# Nanobody designs against a CENP-V/GFA domain-containing protein

Target, a CENP-V/GFA domain-containing protein from Alphaproteobacteria: MTDTGKIEGGCQCGAVRYEIASAPERISVCHCRDCQKSAGAPMVAWAMIPADDFRVSAGEARSVNSSGDSFRYFCGNCGTGLYYTNETYLPGIVDVQLMTLDTPEAFPPGAQVQTAEQAGWVTHLAAIPAFTRYPGAD

Starting binder, a 118-residue nanobody (VHH): QVQLVESGGGMVQPGGSLRLSCAASGFSFSDHVASWVRRAPGKGPEWVSTIAGDGDDINYADSVKGRFTISRDNAKNTLYLQMNSLKPEDTALYYCAAYSTESWRWHWGQGTQVTVSS

Structure prediction before any mutation:
């Protein structure tokens, strides 16, 4: 995978684009409260990318210092959260929000972390009614 | 060292079949999730199929359902992809990937080329 091309992603509106030089290897789902609040979602999937393999190829992400040395990067136009850095705990790493890749299905998570803060109903999603589309649609 | 090596690619006519293999070394393949991912010329990576370590949970991309079958032989440390009713749009470099709980990361092979043309 790594020798034949770039892996690309970006925000919902297209203003910020990035490239990753090699296939992500360390991919996890984080259930911590910081990720929940930051994304407005029950969990966030992350791909840890060496900083040397990551490049913003179009536009510029805005950032906020969310806690300590944690920086969260997002598109200033559409609000899409894109990536995260913490040079104390993740030196030389850009932690990319997996679902902002153009083809996120190709890179599934291999682990879950911070399940101590997981919303209790997340583990029981399979027990509630599921629809391929909206109820009554096909 | 952990290594994944794909084989079984080649040229085939539309409607033909191929069986890809992925041999793992340097770690136990059992209990590890494994996947096939392909990359067509000029396109991004496309997930094809995933199989759980014990083989009881198998998923396919819509574009290959009913034509491709993923399987594993944990005793031989090998992953397979049986590809039937091949179409020109299946032309791609096919990679295997497996997650290692020893290193807590996905490992990728080098890919094997599949070309479907008249």
């Amino acid at each position: 995978m790594t020798d034949t091309g770039k892996i690309e992603g970006g925000c919902q509106c297209g203003a910020v684009r990035y490239e990753i030089a090699s296939a992500p290897e360390r991919i996890s789902v984080c259930h911590c409260r910081d990720c929940q609040k930051s994304a407005g979602a029950p969990m966030v999937a992350w791909a840890m990318i060496p900083a040397d393999d990551f490049r913003v190829s179009a536009g510029e992400a805005r950032s906020v210092n969310s806690s300590g040395d944690s920086f969260r990067y997002f598109c200033g136009n559409c609000g899409t959260g894109l990536y995260y850095t913490n040079e104390t705990y993740l030196p030389g790493i850009v932690d990319v929000q997996l679902m902002t890749l153009d083809t996120p299905e190709a890179f599934p998570p291999g682990a879950q972390v911070q399940t101590a803060e997981q919303a209790g109903w997340v583990t029981h999603l399979a027990a509630i009614p599921a629809f391929t589309r909206y109820p009554g649609a096909d | 060292q952990v290594q994944l090596v794909e084989s079984g690619g080649g040229m085939v006519q539309p409607g033909g079949s191929l069986r890809l293999s992925c041999a793992a070394s340097g770690f136990s393949f059992s209990d590890h999730v494994a996947s096939w991912v392909r990359r067509a010329p000029g396109k991004g990576p496309e997930w094809v199929s995933t199989i759980a370590g014990d083989g009881d949970d198998i998923n396919y991309a819509d574009s290959v359902k009913g034509r491709f079958t993923i399987s594993r032989d944990n005793a031989k440390n090998t992953l397979y992809l049986q590809m039937n009713s091949l179409k020109p749009e299946d032309t791609a470099l096919y990679y295997c990937a497996a997650y290692s709980t020893e290193s807590w990361r996905w490992h990728w092979g080098q890919g094997t080329q599949v070309t479907v043309s008249s």

The site is made largely of loops and spans the target's N-terminus, its Ala23–Ile27 stretch and its Thr103–Ala111 stretch. The starting binder meets it with CDR3 and a face of the framework. Numbering is sequential along each chain and follows no antibody scheme.

All structures and binding outcomes here are computed, and none has been tested by experiment. Each design adds substitutions to the incumbent, the best binder so far, and is compared with it.

## 1. Ser103Trp/Trp104Ile

For Ser103Trp/Trp104Ile, predicted affinity is down. In the incumbent's CDR3, Ser103 grazes target Arg26 and Trp104 rests against target Ala111. Moving the bulky ring one position earlier may fit this surface poorly, but the variant has no reliable pose to confirm that. The starting binder stays.

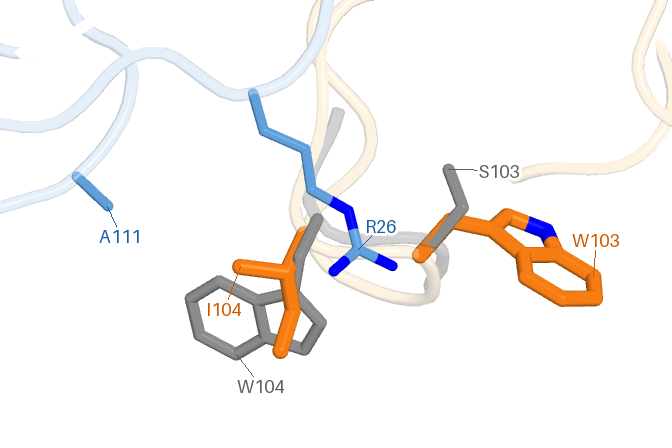
Ser103Trp/Trp104Ile with target Arg26 and Ala111, showing old side chains in gray, new ones in orange and target residues in blue. Dashes in these pictures mark polar contacts in a single prediction; the discussion ignores those that don't recur across predictions.

## 2. Tyr99Trp/Arg105Asp

Against the target, the Tyr99Trp/Arg105Asp variant is predicted to perform far worse than the incumbent. In CDR3, Tyr99 lies against target Gly110, while Arg105 forms a salt bridge with target Glu25 despite the like charge of target Arg26 nearby. Aspartate could turn that bridge into repulsion, although the variant cannot be placed with confidence and the larger ring at 99 may also contribute.

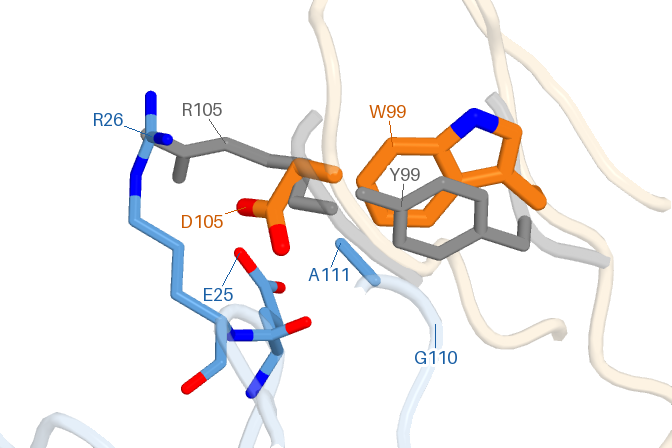
Tyr99Trp/Arg105Asp laid onto the earlier pose, with target Glu25, Arg26, Gly110 and Ala111.

## 3. Tyr99Ser/Trp104Gln

The predicted binding verdict on Tyr99Ser/Trp104Gln is a large loss. The binder's two aromatic rings cover target Gly110 and Ala111, small residues that let a flat side chain approach the backbone. Smaller polar replacements probably give up that cover, and no dependable bound arrangement emerges.

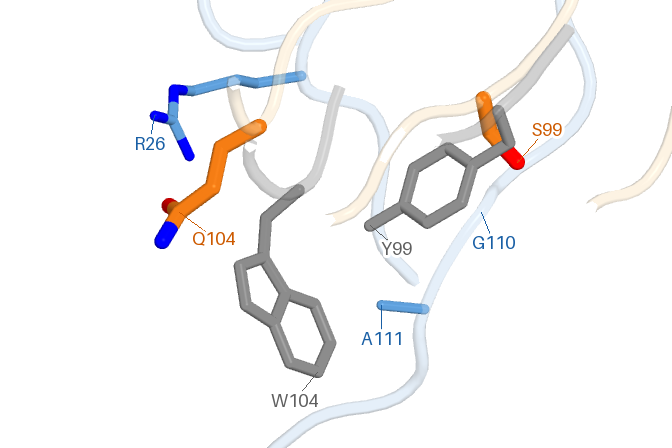
Tyr99Ser/Trp104Gln laid onto the earlier pose, with target Arg26, Gly110 and Ala111.

## 4. Ser103Asp

Following Ser103Asp, the modeled complex shows improved binding. The binder's Ser103 only brushes target Arg26, and Asp103 has no persistent target contact. A negative charge might suit the neighborhood of that arginine or influence the shape of CDR3, but the contacts do not explain the gain. This design becomes the incumbent.

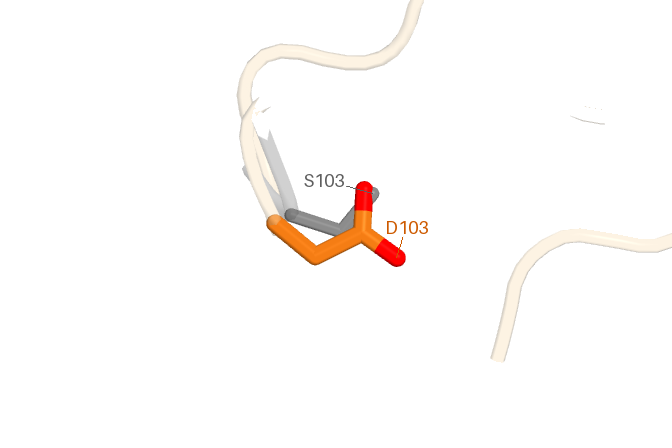
Ser103Asp, with no target residue close enough to be drawn.

## 5. Tyr99Met

The binder is changed by Tyr99Met, and the expected result is weaker binding. Methionine still lies against target Gly110, as tyrosine does. Reaching the glycine therefore seems insufficient: a rigid, flat ring probably covers its backbone better than a flexible chain can. Tyr99 is kept.

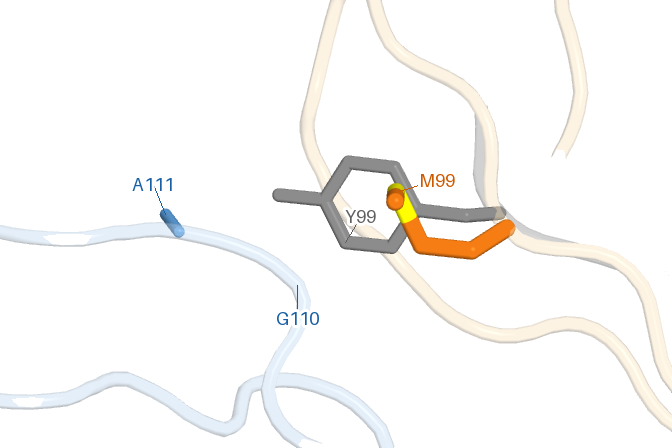
Tyr99Met with target Gly110 and Ala111.

## 6. Ala52Tyr/Tyr99Gln

For Ala52Tyr/Tyr99Gln, predicted affinity is about flat. Binder position 52, in CDR2, has no lasting target contact with either side chain. Gln99 stays against target Gly110 and hydrogen-bonds to its backbone, while framework Arg39 gains a hydrogen bond to the backbone of target Thr4. These bonds may offset the lost ring, though neither substitution is isolated here. The incumbent is unchanged.

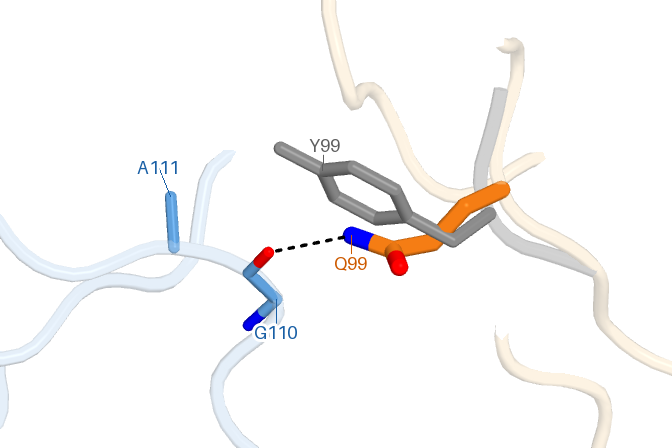
Tyr99Gln with target Gly110 and Ala111.

## 7. His32Ser/Tyr99Met

Against the target, the His32Ser/Tyr99Met variant is computed to perform far worse than the incumbent. His32, in CDR1, has no steady hold on the target, whereas Tyr99 covers target Gly110. Methionine alone is already unfavorable in design 5. The larger drop here suggests that His32 may support the binding loops indirectly, but the variant's pose is too uncertain to tell.

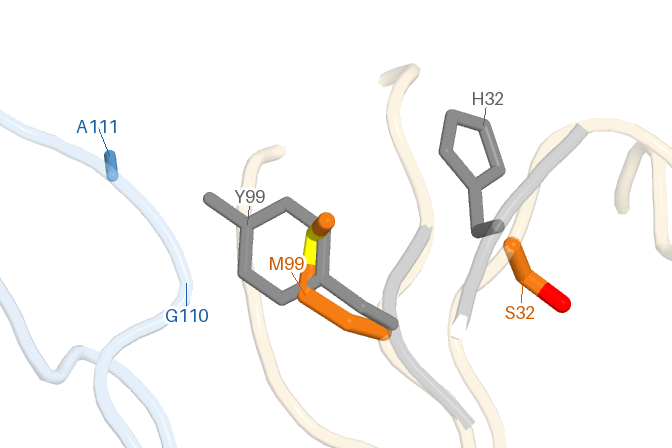
His32Ser/Tyr99Met with target Gly110 and Ala111.

## 8. Trp104Glu/Arg105Ile

The verdict on Trp104Glu/Arg105Ile is that predicted binding worsens sharply. The incumbent's Trp104 only skims target Arg26, while Arg105 leans on that residue and pairs with target Glu25. Isoleucine cannot form this salt bridge, and the added glutamate may repel target Glu25. No trustworthy pose is available to test either idea.

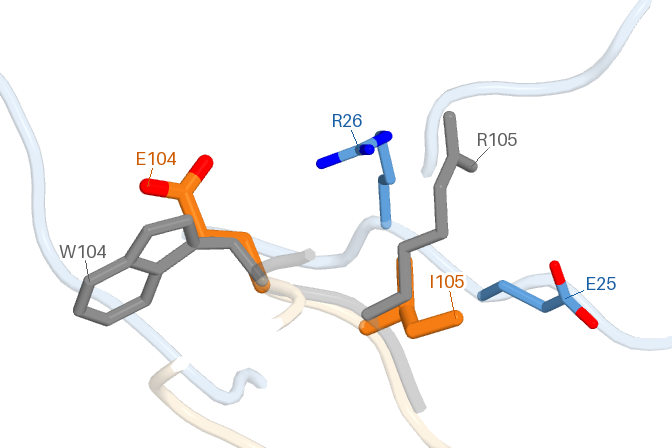
Trp104Glu/Arg105Ile with target Glu25 and Arg26.

## 9. Trp104Arg/Trp106Lys

Following Trp104Arg/Trp106Lys, the modeled complex shows greatly impaired binding. The binder's Trp106 sits against target Glu25, Ile27 and Pro108. It also makes a backbone-to-backbone hydrogen bond with the glutamate and bonds to the proline's backbone. Lysine probably suits this partly nonpolar patch badly, and Arg104 could be repelled by target Arg26. The variant's own contacts cannot be assigned reliably.

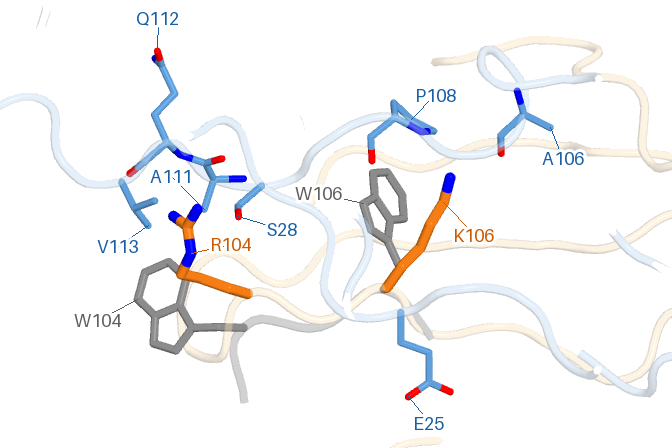
Trp104Arg/Trp106Lys laid onto the earlier pose, with target residues including Glu25, Pro108 and Ala111.

## 10. Trp106Ile

The binder is changed by Trp106Ile, and a large impairment of predicted binding follows. Isoleucine is hydrophobic, yet it yields no convincing pose, so hydrophobicity alone appears insufficient beside target Ile27 and Pro108. It lacks tryptophan's reach and side-chain hydrogen bond donor. Its branch close to the main chain may also disturb the backbone pairing with target Glu25.

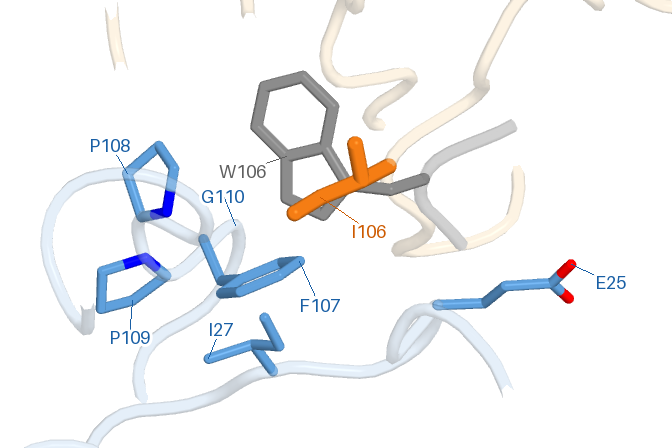
Trp106Ile with target Glu25, Ile27 and Phe107 through Gly110.

## 11. Phe29Val/Val33Ile

For Phe29Val/Val33Ile, predicted affinity is up. Neither CDR1 position has a steady target contact beforehand. Val29 still has none, but the longer Ile33 just reaches target Pro109, and the neighboring His32 now settles against target Gly110. A small rearrangement of CDR1 could account for the gain, with either substitution responsible. Both join Ser103Asp in the new incumbent.

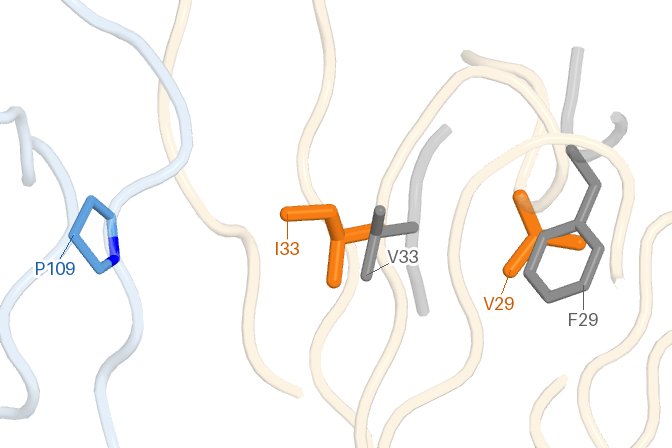
Phe29Val/Val33Ile with target Pro109.

## 12. Tyr99Gln/Trp106Leu

Against the target, the Tyr99Gln/Trp106Leu variant is expected to perform far worse than the incumbent. The binder loses both the ring over target Gly110 and the ring against target Glu25, Ile27 and Pro108, and its placement becomes uncertain. Together these losses may leave too little packing in CDR3, but the result does not show what either costs alone.

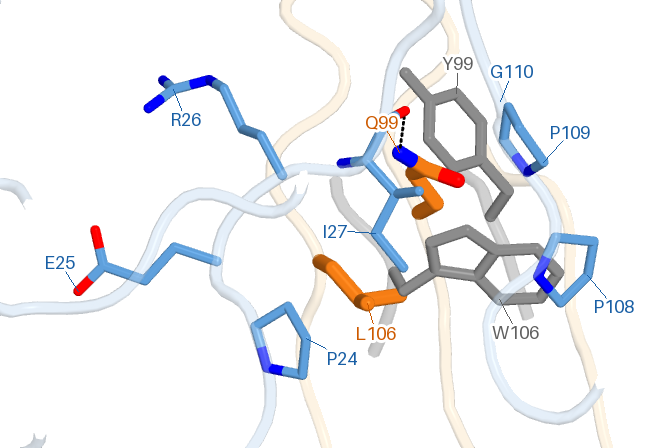
Tyr99Gln/Trp106Leu with target Pro24 through Ile27 and Pro108 through Gly110.

## 13. Ala34Met/Tyr99Gln

The computed binding verdict on Ala34Met/Tyr99Gln is a steep decline. Ala34, in CDR1, makes no regular target contact, so a bulkier methionine might act by crowding the binder's own structure. Glutamine meanwhile removes the ring from target Gly110. The variant has no well-defined pose, and the two effects cannot be separated.

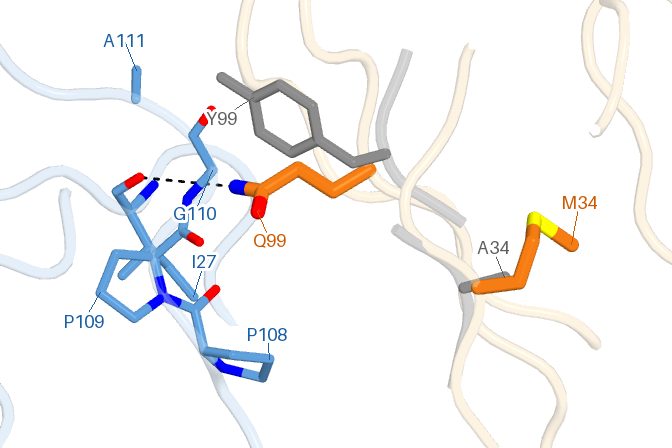
Ala34Met/Tyr99Gln with target Ile27 and Pro108 through Ala111.

## 14. Ser35Gly/Arg105Ile

Following Ser35Gly/Arg105Ile, the complex shows much weaker predicted binding. The incumbent's Ser35, in CDR1, lightly touches target Pro108, and Arg105 bridges to target Glu25 while resting on target Arg26. As in design 8, a variant carrying Ile105 cannot be positioned reliably. The missing charge pair is a plausible shared cause, though glycine may also loosen the end of CDR1.

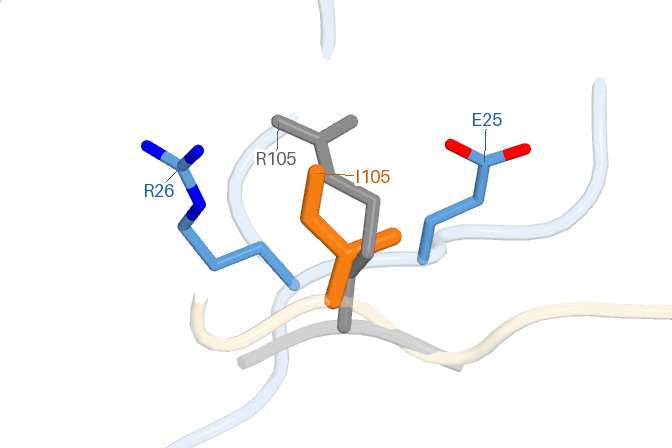
Arg105Ile with target Glu25 and Arg26.

## 15. Tyr99Gln

The binder is changed by Tyr99Gln alone, and modeled binding falls a long way. Gln99 contacts target Gly110 and hydrogen-bonds to its backbone, but the binder's His32 loses its contact with that glycine. Tyrosine may therefore help hold His32 in place. That could explain the contrast with design 6, where His32 has no such contact to lose, although that design also carries Ala52Tyr.

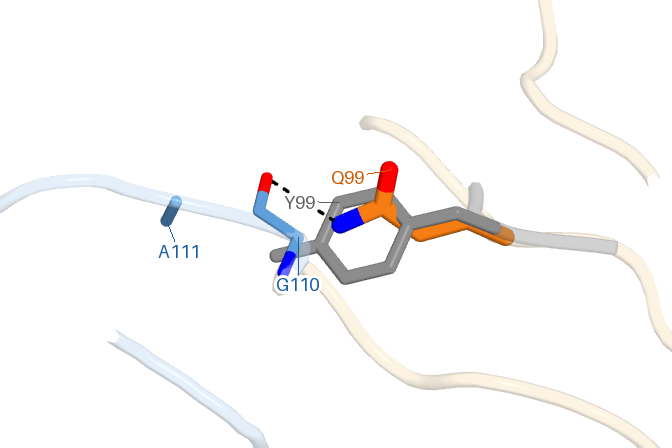
Tyr99Gln with target Gly110 and Ala111.

## 16. Tyr99Phe/Arg105Gly

For Tyr99Phe/Arg105Gly, predicted affinity is far down. Phe99 keeps a ring on target Gly110, but Gly105 scarcely reaches target Glu25, giving up both the salt bridge and the packing against target Arg26. The binder's His32 also leaves target Gly110. A new backbone hydrogen bond between Asp103 and target Arg26 apparently cannot compensate. Losing arginine is a likely cause, though the missing tyrosine hydroxyl may matter too.

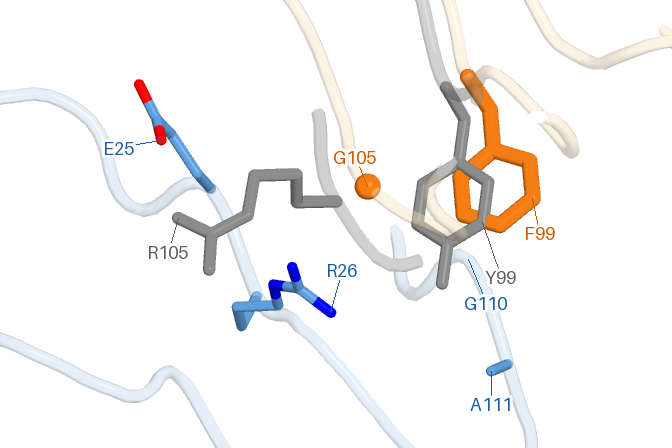
Tyr99Phe/Arg105Gly with target Glu25, Arg26, Gly110 and Ala111.

## 17. Thr101Lys/Trp106Leu

Against the target, the Thr101Lys/Trp106Leu variant is predicted to perform better than the incumbent. Position 101, in CDR3, has no stable target contact before or after. Leu106 keeps the backbone pairing with target Glu25 and the packing against target Glu25 and Ile27, but lets go of target Pro108. The binder's Tyr99 now lies against that proline and bonds to its backbone, and His32 gains a hydrogen bond to the backbone of target Gly110.

The smaller leucine may make room for tyrosine to take over at the proline. This would fit design 12, where leucine has no Tyr99 to assist it. Isoleucine in design 10 differs both in its branching and in its CDR1 background. Lys101 may contribute as well, and both substitutions are carried forward.

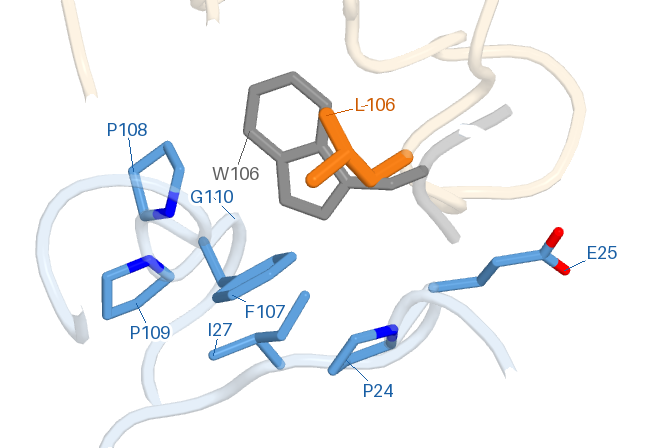
Trp106Leu with target Pro24, Glu25, Ile27 and Phe107 through Gly110.

## 18. Ser30Gly/Tyr99Gln

The verdict on Ser30Gly/Tyr99Gln is much worse predicted binding. Position 30, in CDR1, holds no steady target contact in either form. The incumbent's Tyr99 spans target Pro108, Pro109 and Gly110, bonding to the backbone of the first and last, whereas Gln99 merely grazes the glycine. The binder's His32 also loses its packing and hydrogen bond there. These losses point toward Tyr99Gln, without excluding an effect of Gly30. The incumbent stays.

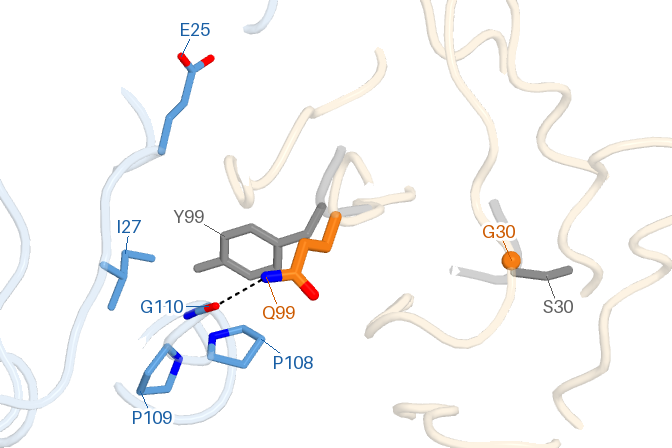
Ser30Gly/Tyr99Gln with target Glu25, Ile27 and Pro108 through Gly110.

## The best design

Design 17 is the best overall, carrying Phe29Val/Val33Ile/Thr101Lys/Ser103Asp/Trp106Leu. It is predicted to bind far better than the starting nanobody, and its interface is modeled with confidence.

Final sequence: QVQLVESGGGMVQPGGSLRLSCAASGFSVSDHIASWVRRAPGKGPEWVSTIAGDGDDINYADSVKGRFTISRDNAKNTLYLQMNSLKPEDTALYYCAAYSKEDWRLHWGQGTQVTVSS

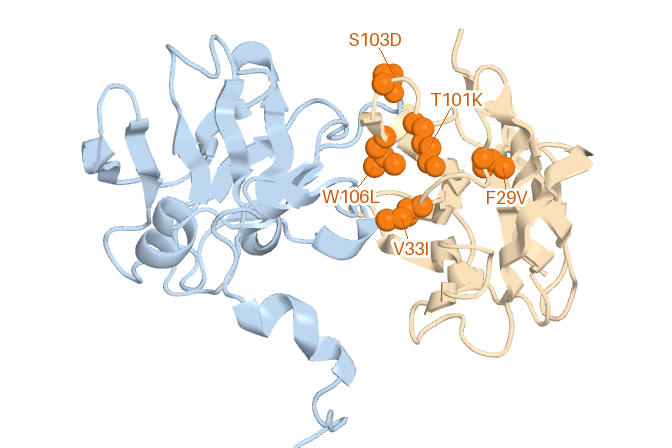
The whole final complex, with the target in pale blue, the binder in pale orange and side chains that differ from the start as orange spheres.

## What this target wants from a binder

The predictions favor a binder that covers the target's Pro108–Gly110 loop and hydrogen-bonds to its backbone, since proline and glycine offer no polar side chains. Tyrosine at binder position 99 does both, helped by His32 on target Gly110 and Ile33 on target Pro108. Along the target's Glu25–Ile27 stretch, they favor arginine at 105 for the salt bridge, and a hydrophobic residue at 106 that preserves the backbone pairing. Leucine serves there in the company of Tyr99 and Lys101. Aspartate is preferred to serine at 103, for reasons the contacts leave open.

The framework carries the rest of the interface. Its nonpolar and aromatic Val37, Pro45, Trp47, Tyr95 and Trp108 together cover target Met1, Ile7, Ala23 and Glu105–Phe107, while its Arg39 forms a salt bridge with target Asp3. These positions are never varied, so their preferences are untested.

The predictions argue against replacing Tyr99 with a flexible side chain, even one that keeps a contact. They also disfavor isoleucine at 106 in the background tried. Every design that removes Arg105, replaces Trp104 or puts lysine at 106 is predicted to bind worse, although those warnings rest on paired substitutions.